Interviewer: A tryptophan marks one end of this site on the target, a PQQ-binding-like beta-propeller repeat protein from Halomicroarcula sp. S3CR25-11.

The target sequence is: MDTQRGESTVRSEVDLAAFPPMVMDGYVYIAGDGGGVYKLGSGAAEKWAVESSANVTAPLAGMVTRGTVYAATADEQVRSLGIEDGEKRWTFETAGGVQSRPAVDDGTVCAGTETGTVHALIEK

The starting binder, a 73-residue miniprotein, is: QEKYAIFIIRLKGSKPKLGFLPNFNPSLKEQIKIVKKIIKVVKKMDPSALPPEIKKLIIDSLEKKLKELEAKQ

The two are predicted to dock like this:
């Protein structure tokens, strides 16, 4: 079962940003230093927030045409989240930390690990 | 079947090693399409993720792989 925070205010409790925000299609996406991923609208109004058991380790990547946000996390995963609700669509174990923003194009995601492997994930 | 195909490019050692994971078995035509997509995305990787010298080696290896695949059919 997916957990999300249902209460929203003009400004809600948000982790401190671990990386520069990602701006995509007029919305702001923030990876918090406590493992949250947030979507904010105008006036920093929270559109959604999702929690993770592992902190984000690289700047978020996004793909408007697929409606996705990609997060690399400290448990050595790349996670795909839907932009409408922050729901996790899939995860992939990278077996090595990802410390740089994943590169993305039309359903293809490339993530380089600190151990010298590049994983290319091709969504169907 | 998985929701995605996985292609690995291993950089440790003197040469890139690359290929599909063993439990993913695409047709030759699908392999060609996927390798073309991967080349496009690797070219977009940030220098912090992939230094330019290493990026060139990876792209050269991927293009060689593509040529080999195209020659099979």
């Amino acid at each position: 079962m997916d957990t999300q925070r249902g209460e929203s205010t003009v400004r809600s409790e948000v982790d401190l940003a671990a990386f520069p925000p990602m701006v995509m299609d007029g919305y702001v996406y923030i990876a918090g230093d406590g493992g949250g991923v947030y979507k904010l609208g105008s006036g920093a109004a929270e559109k959604w927030a999702v929690e993770s058991s592992a902190n984000v380790t690289a700047p978020l990547a996004g793909m408007v045409t697929r409606g996705t946000v990609y997060a690399a996390t400290a448990d050595e995963q790349v996670r795909s989240l839907g932009i409408e609700d922050g729901e996790k669509r899939w995860t992939f174990e990278t077996a090595g930390g990802v410390q740089s923003r994943p590169a993305v194009d039309d359903g293809t995601v490339c993530a380089g690990t600190e151990t010298g492997t590049v994983h290319a994930l091709i969504e169907k | 079947q998985e929701k995605y195909a996985i292609f690995i490019i291993r950089l440790k050692g003197s040469k890139p090693k690359l290929g599909f994971l063993p439990n993913f078995n695409p047709s030759l035509k699908e392999q060609i399409k996927i390798v073309k997509k991967i080349i496009k995305v690797v070219k977009k990787m940030d220098p912090s993720a992939l230094p330019p010298e290493i990026k060139k080696l990876i792209i050269d290896s991927l293009e060689k792989k593509l040529k080999e695949l195209e020659a099979k059919q």

How do they meet?

Designer: Every structure here, and every gain, loss or tie, is a computational estimate rather than a measurement. The binder's first strand pairs with the target's strand from Gly116 to Lys124, reaching Trp90 and Phe92, while its first helix covers Ala103 through Cys110. Residues I name below 60 are the binder's; the rest are the target's. Each variant is compared with the reference, the best design so far.

Interviewer: Ile6 rests on Phe92 and Leu121, and Ala49's backbone hydrogen-bonds to Ser100. Explain what I6A/A49Q does to binding.

Designer: It greatly enhances predicted binding and becomes the reference. Ala6 retains only Phe92, which Leu21 now also reaches, and Gln49 adds a hydrogen bond to Arg101's backbone. Less crowding or the added bond could be responsible.

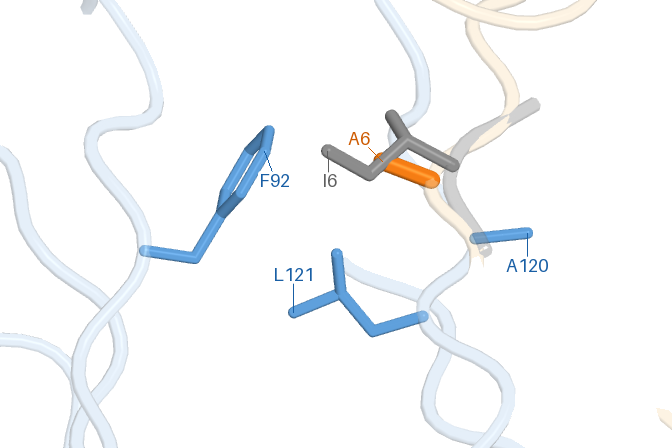
I6A beside Phe92 and Leu121, with the old side chain gray, the new one orange and target residues blue. Throughout, dashed lines are the polar contacts of just the one model drawn; only those that persist from model to model count as bonds in the text.

Interviewer: Ile38 sits against Ala120 and Ile122, while Leu50 grazes Val118. I38F/L50Y: keep or toss?

Designer: Toss; predicted binding worsens sharply, and no reliable complex emerges. One or both rings may be too bulky to fit against the target's strand.

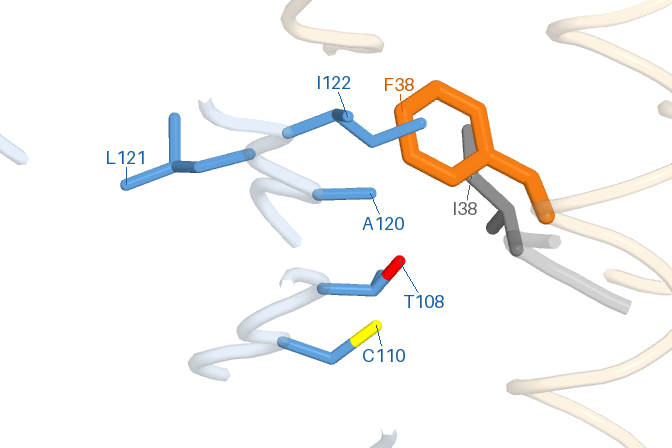
I38F near Cys110, Ala120 and Ile122.

Interviewer: Glu2 has no stable partner, Ala5 and Ile9 pair with the backbones of Ile122 and Val118, and Lys44 salt-bridges Asp105. With E2K/A5M/I9K/K44L, is binding tightened or loosened?

Designer: Much loosened, by the look of the prediction. Lys2, Lys9 and Leu44 hardly engage the target, and the salt bridge disappears. Met5 meets Phe92 and Leu121 while Tyr4 takes over pairing with Ile122, suggesting that the strand has slipped out of register.

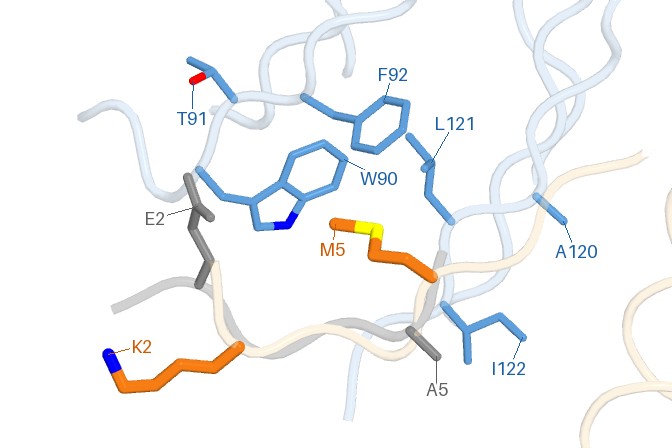
A5M and E2K near Trp90, Phe92, Leu121 and Ile122.

Interviewer: Leu11 pairs with Gly116's backbone. I'm curious whether L11I holds the target more firmly than the reference does.

Designer: No, about as firmly in the model, so the reference stays. Ile11 preserves the pairing and adds packing on Gly116, apparently worth little.

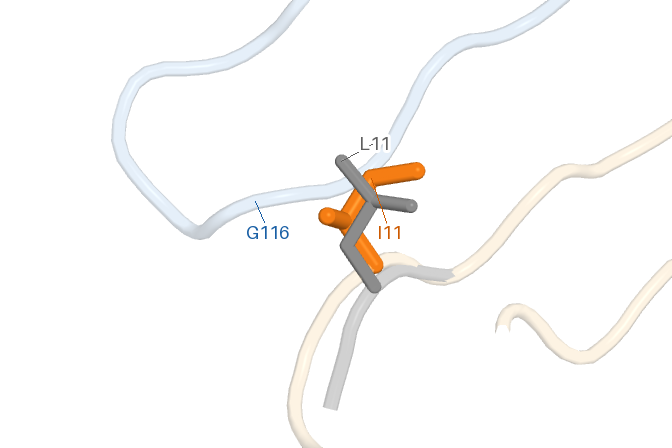
L11I beside Gly116.

Interviewer: Phe7 pairs with Ala120, Arg10 touches Thr117, Ile58 touches Val118, and Val41 nestles among Ala103, Asp105, Thr108 and Cys110. What does F7L/R10K/V41F/I58V do?

Designer: It severely impairs predicted binding, leaving no dependable pose. Val41's enclosed spot may not fit a ring, though the mutations cannot be separated here.

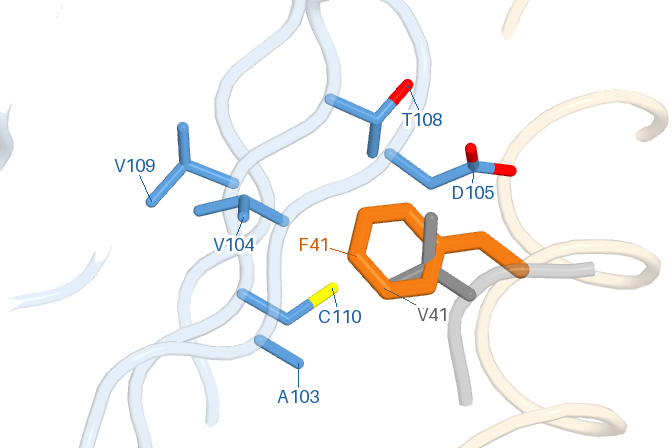
V41F among Ala103, Asp105, Thr108 and Cys110.

Interviewer: Tyr4 lies on Trp90, Phe92 and Leu121 and hydrogen-bonds to Thr91's backbone. Ala5 pairs with Ile122, Ile9 leans on Val118, and Val41 fills that same spot. Y4V/A5I/I9W/V41M: keep or toss?

Designer: Toss; computed binding is far worse, with no trustworthy placement. Losing the tyrosine ring while enlarging other contact residues plausibly spoils the fit.

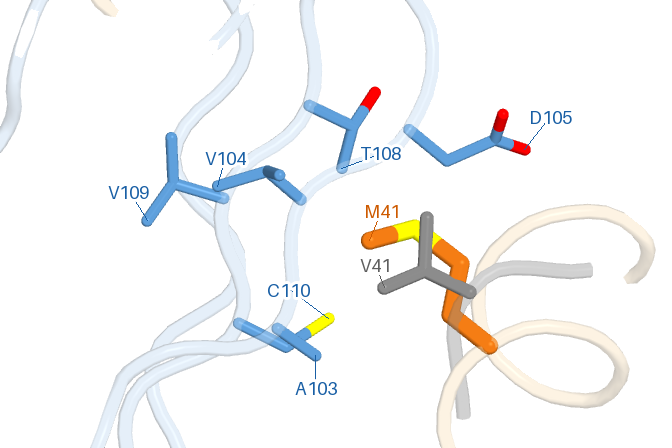
V41M among Ala103, Asp105, Thr108 and Cys110.

Interviewer: Leu21 contacts Phe92, and Met45 covers Ala103 and Cys110. Does L21V/M45Y tighten or loosen binding?

Designer: The prediction is much looser, without a settled pose. Valine may fall short of Phe92, or rigid tyrosine may not fit where flexible methionine does.

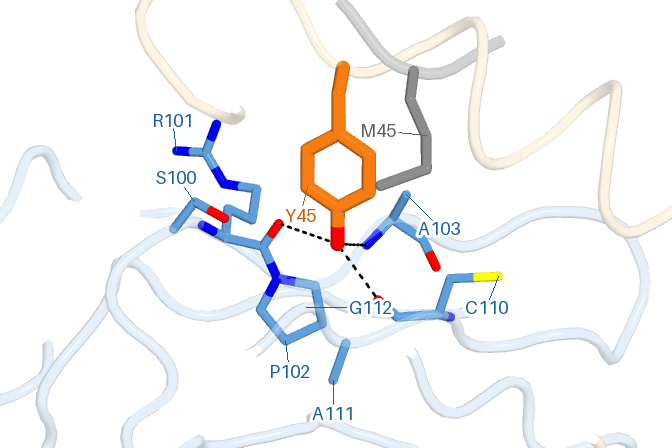
M45Y near Pro102, Ala103 and Cys110.

Interviewer: Phe7 and Leu11 pair with the backbones of Ala120 and Gly116. Does F7L/L11F hold the target more firmly?

Designer: No, far less firmly in the model. Both pairings survive, but Tyr4 loses Leu121, Ile8 loses Thr117 and Ile38 loses Ile122. The new side chains may change how the binder sits.

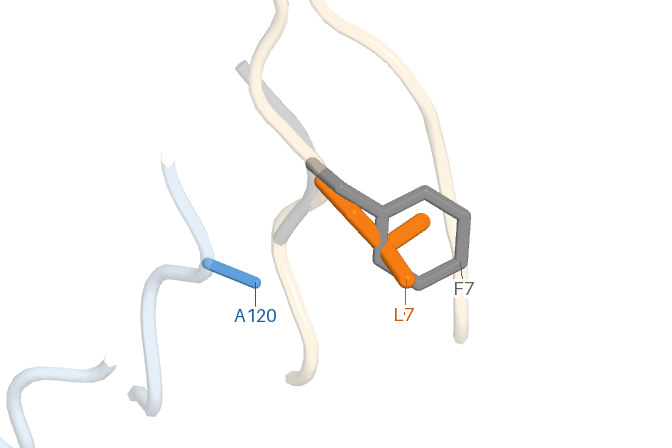
F7L beside Ala120.

Interviewer: Ile9 pairs with and leans on Val118, and Gln49 hydrogen-bonds to Ser100 and Arg101. Explain the effect of I9S/Q49T.

Designer: Predicted binding suffers greatly, and no credible complex forms. Serine offers Val118 little hydrophobic cover, and threonine may be too short to reach Arg101.

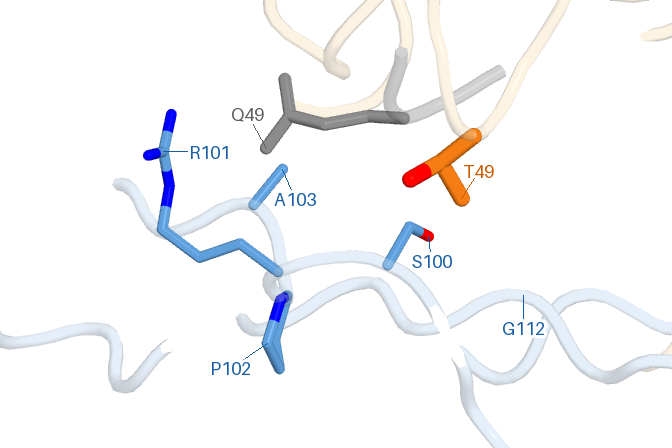
Q49T near Ser100 and Arg101, with the variant laid onto the earlier design's pose.

Interviewer: Ala5 and Leu11 pair with Ile122 and Gly116, Arg10 touches Thr117, and Ile38 touches Ala120 and Ile122. A5Y/R10V/L11I/I38V: keep or toss?

Designer: Keep; predicted binding improves, making this the reference. Tyr5 adds side-chain packing on Ile122 and Lys124, Ile11 rests on Gly116, Val38 retains both partners, and Val10 only skims the target. The tyrosine's added surface may help, but it isn't isolated.

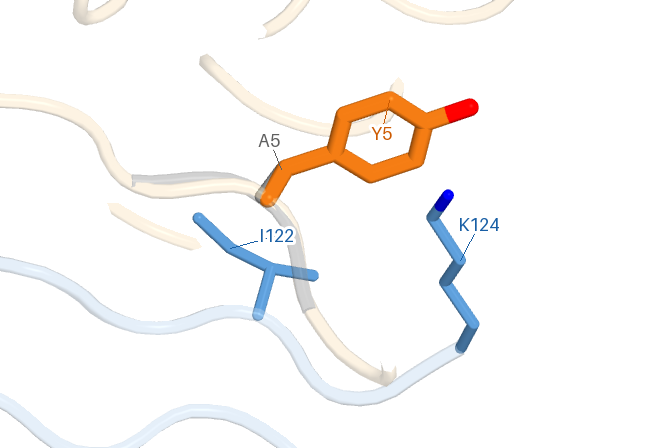
A5Y beside Ile122 and Lys124.

Interviewer: Lys3 hydrogen-bonds to the backbones of Arg89 and Lys124, and Ile8 lies on Thr117 and His119. Tightened or loosened with K3P/I8T?

Designer: Tightened, the model suggests, and both mutations join the reference. Pro3 gives up Arg89 but keeps Lys124 and lies against Trp90, while Thr8 makes only glancing contact. Proline rings often sit well on tryptophan, which may explain the gain.

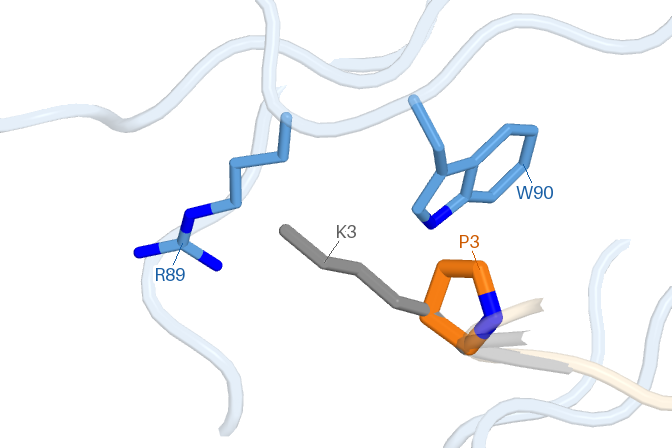
K3P beside Arg89 and Trp90.

Interviewer: Phe7 still pairs with Ala120. I'm curious whether F7L alone gives a firmer hold.

Designer: No, a weaker one is predicted. The pairing remains and Ile58 gains Val118, but Val41 loses Val104 and Lys44 no longer packs on Asp105. Perhaps the ring helps position the binder's helix.

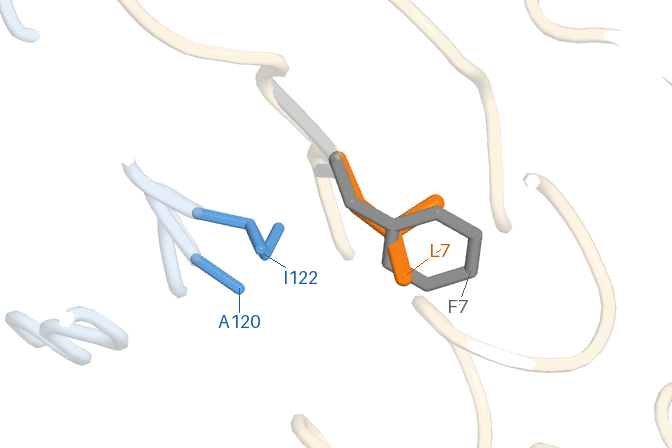
F7L near Ala120 and Ile122.

Interviewer: Pro16, in the binder's second strand, has no lasting target contact. What does P16V do?

Designer: It enhances predicted binding and enters the reference. Val16 has no lasting contact either, so the interface doesn't explain this. Valine suits strands better than proline and may steady the fold.

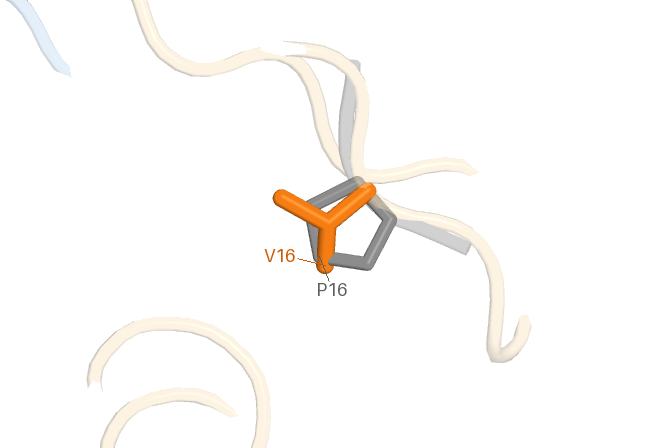
P16V, with no target residue close enough to be drawn.

Interviewer: Phe24 now has no stable target partner, and Asp46 salt-bridges Arg101. F24N/D46V: keep or toss?

Designer: Either; computed binding is about the same, and the reference stands. Neither new residue holds on to the target, so that salt bridge seems dispensable.

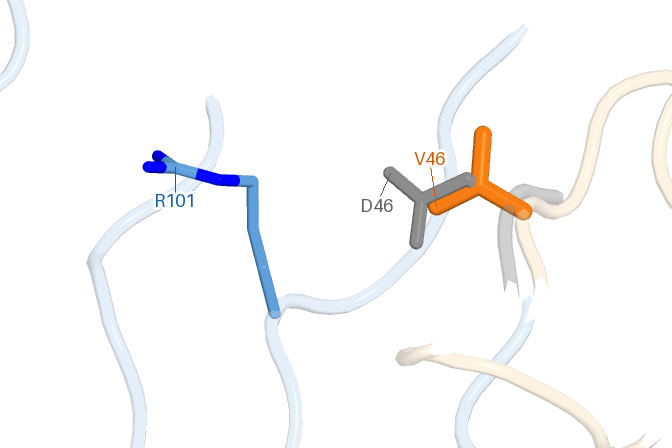
D46V beside Arg101.

Interviewer: And F24N alone, at that unengaged loop position: tightened or loosened?

Designer: Seemingly neither, in the prediction. Asn24 also stays clear of the target, which probably explains the tie. The reference keeps Phe24.

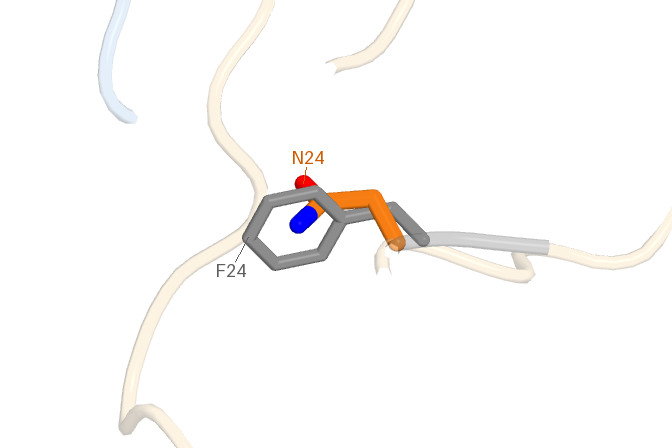
F24N, with no target residue near enough to be drawn.

Interviewer: Tyr4 covers Trp90, Phe92 and Leu121 and bonds to Thr91, while Tyr5 pairs with Ile122 and rests on Lys124. Does Y4F/Y5A bind more firmly?

Designer: No, it is expected to bind less firmly. Phe4 keeps the packing but lacks the hydroxyl for Thr91, and Ala5 keeps the pairing but loses Lys124. Either loss could matter.

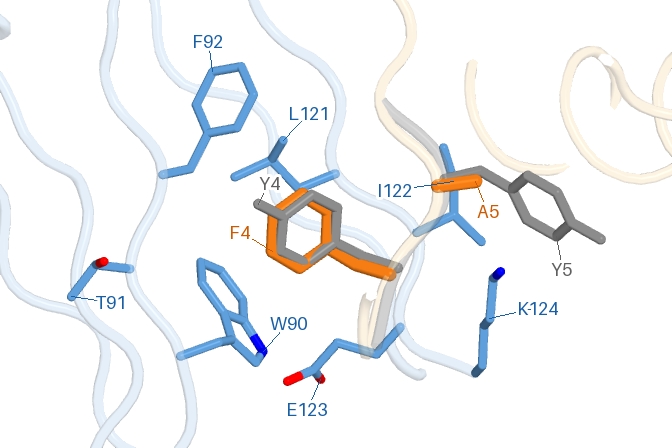
Y4F and Y5A near Trp90, Thr91, Phe92, Ile122 and Lys124.

Interviewer: Ile58, in the second helix, just brushes Val118. Explain what I58V does.

Designer: It leaves predicted binding essentially unchanged and isn't carried forward. Val58 loses that faint contact and Val41 loses Val104, so both look marginal.

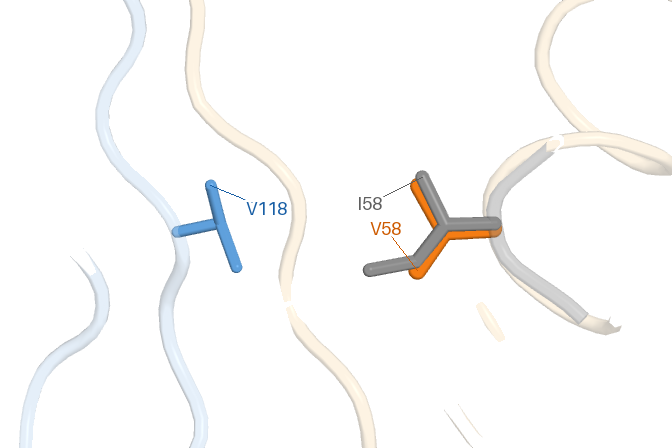
I58V near Val118.

Interviewer: Pro3 lies on Trp90 and pairs with Lys124, and Phe7 pairs with Ala120. P3Y/F7T: keep or toss?

Designer: Toss; modelled binding worsens greatly. Tyr3 reaches Trp90 and Phe92, and Thr7 rests on Ala120, but Lys124's backbone bonds disappear and Tyr4 loses Thr91 and Leu121. The new ring may displace Tyr4, and losing Phe7 probably hurts too.

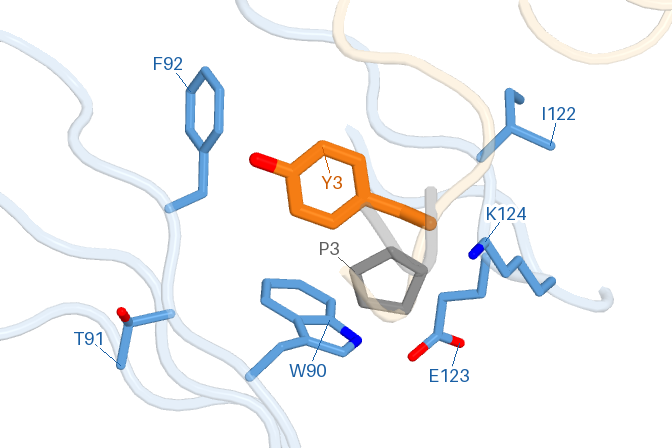
P3Y near Trp90, Phe92 and Lys124.

Interviewer: Which design comes out best?

Designer: The one carrying K3P/A5Y/I6A/I8T/R10V/L11I/P16V/I38V/A49Q. Its interface is confidently modelled, and its predicted binding far exceeds the starting binder's.

Its sequence is: QEPYYAFTIVIKGSKVKLGFLPNFNPSLKEQIKIVKKVIKVVKKMDPSQLPPEIKKLIIDSLEKKLKELEAKQ

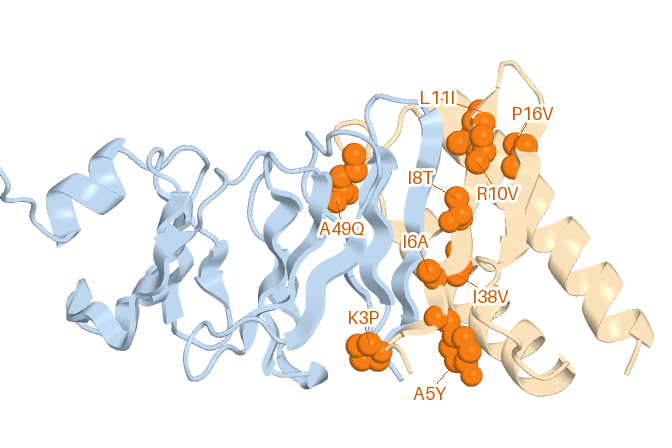
The final complex, with the target pale blue, the binder pale orange and side chains that differ from the start as orange spheres.

Interviewer: So what does this target want from a binder?

Designer: The predictions favor a strand held in register, with binder positions 3, 5, 7, 9 and 11 pairing with Lys124, Ile122, Ala120, Val118 and Gly116. Around Trp90 and Phe92, they favor proline at 3, tyrosine at 4 and a small residue at 6, with another tyrosine at 5 against Lys124. They prefer hydrophobic Ile9 on Val118, phenylalanine at 7 and valine at 16, the latter two probably for the binder's own structure.

On the helix side, they favor compact aliphatic residues at 38 and 41, flexible Met45 over Ala103 and Cys110, lysines at 40 and 44 facing Asp105, and Gln49 reaching Arg101's backbone. Positions 24, 46 and 58 tolerate the changes tried. The predictions argue against shrinking Phe7, placing polar residues at 9, or putting aromatic rings at 38, 41 or 45, although only F7L among these appears on its own.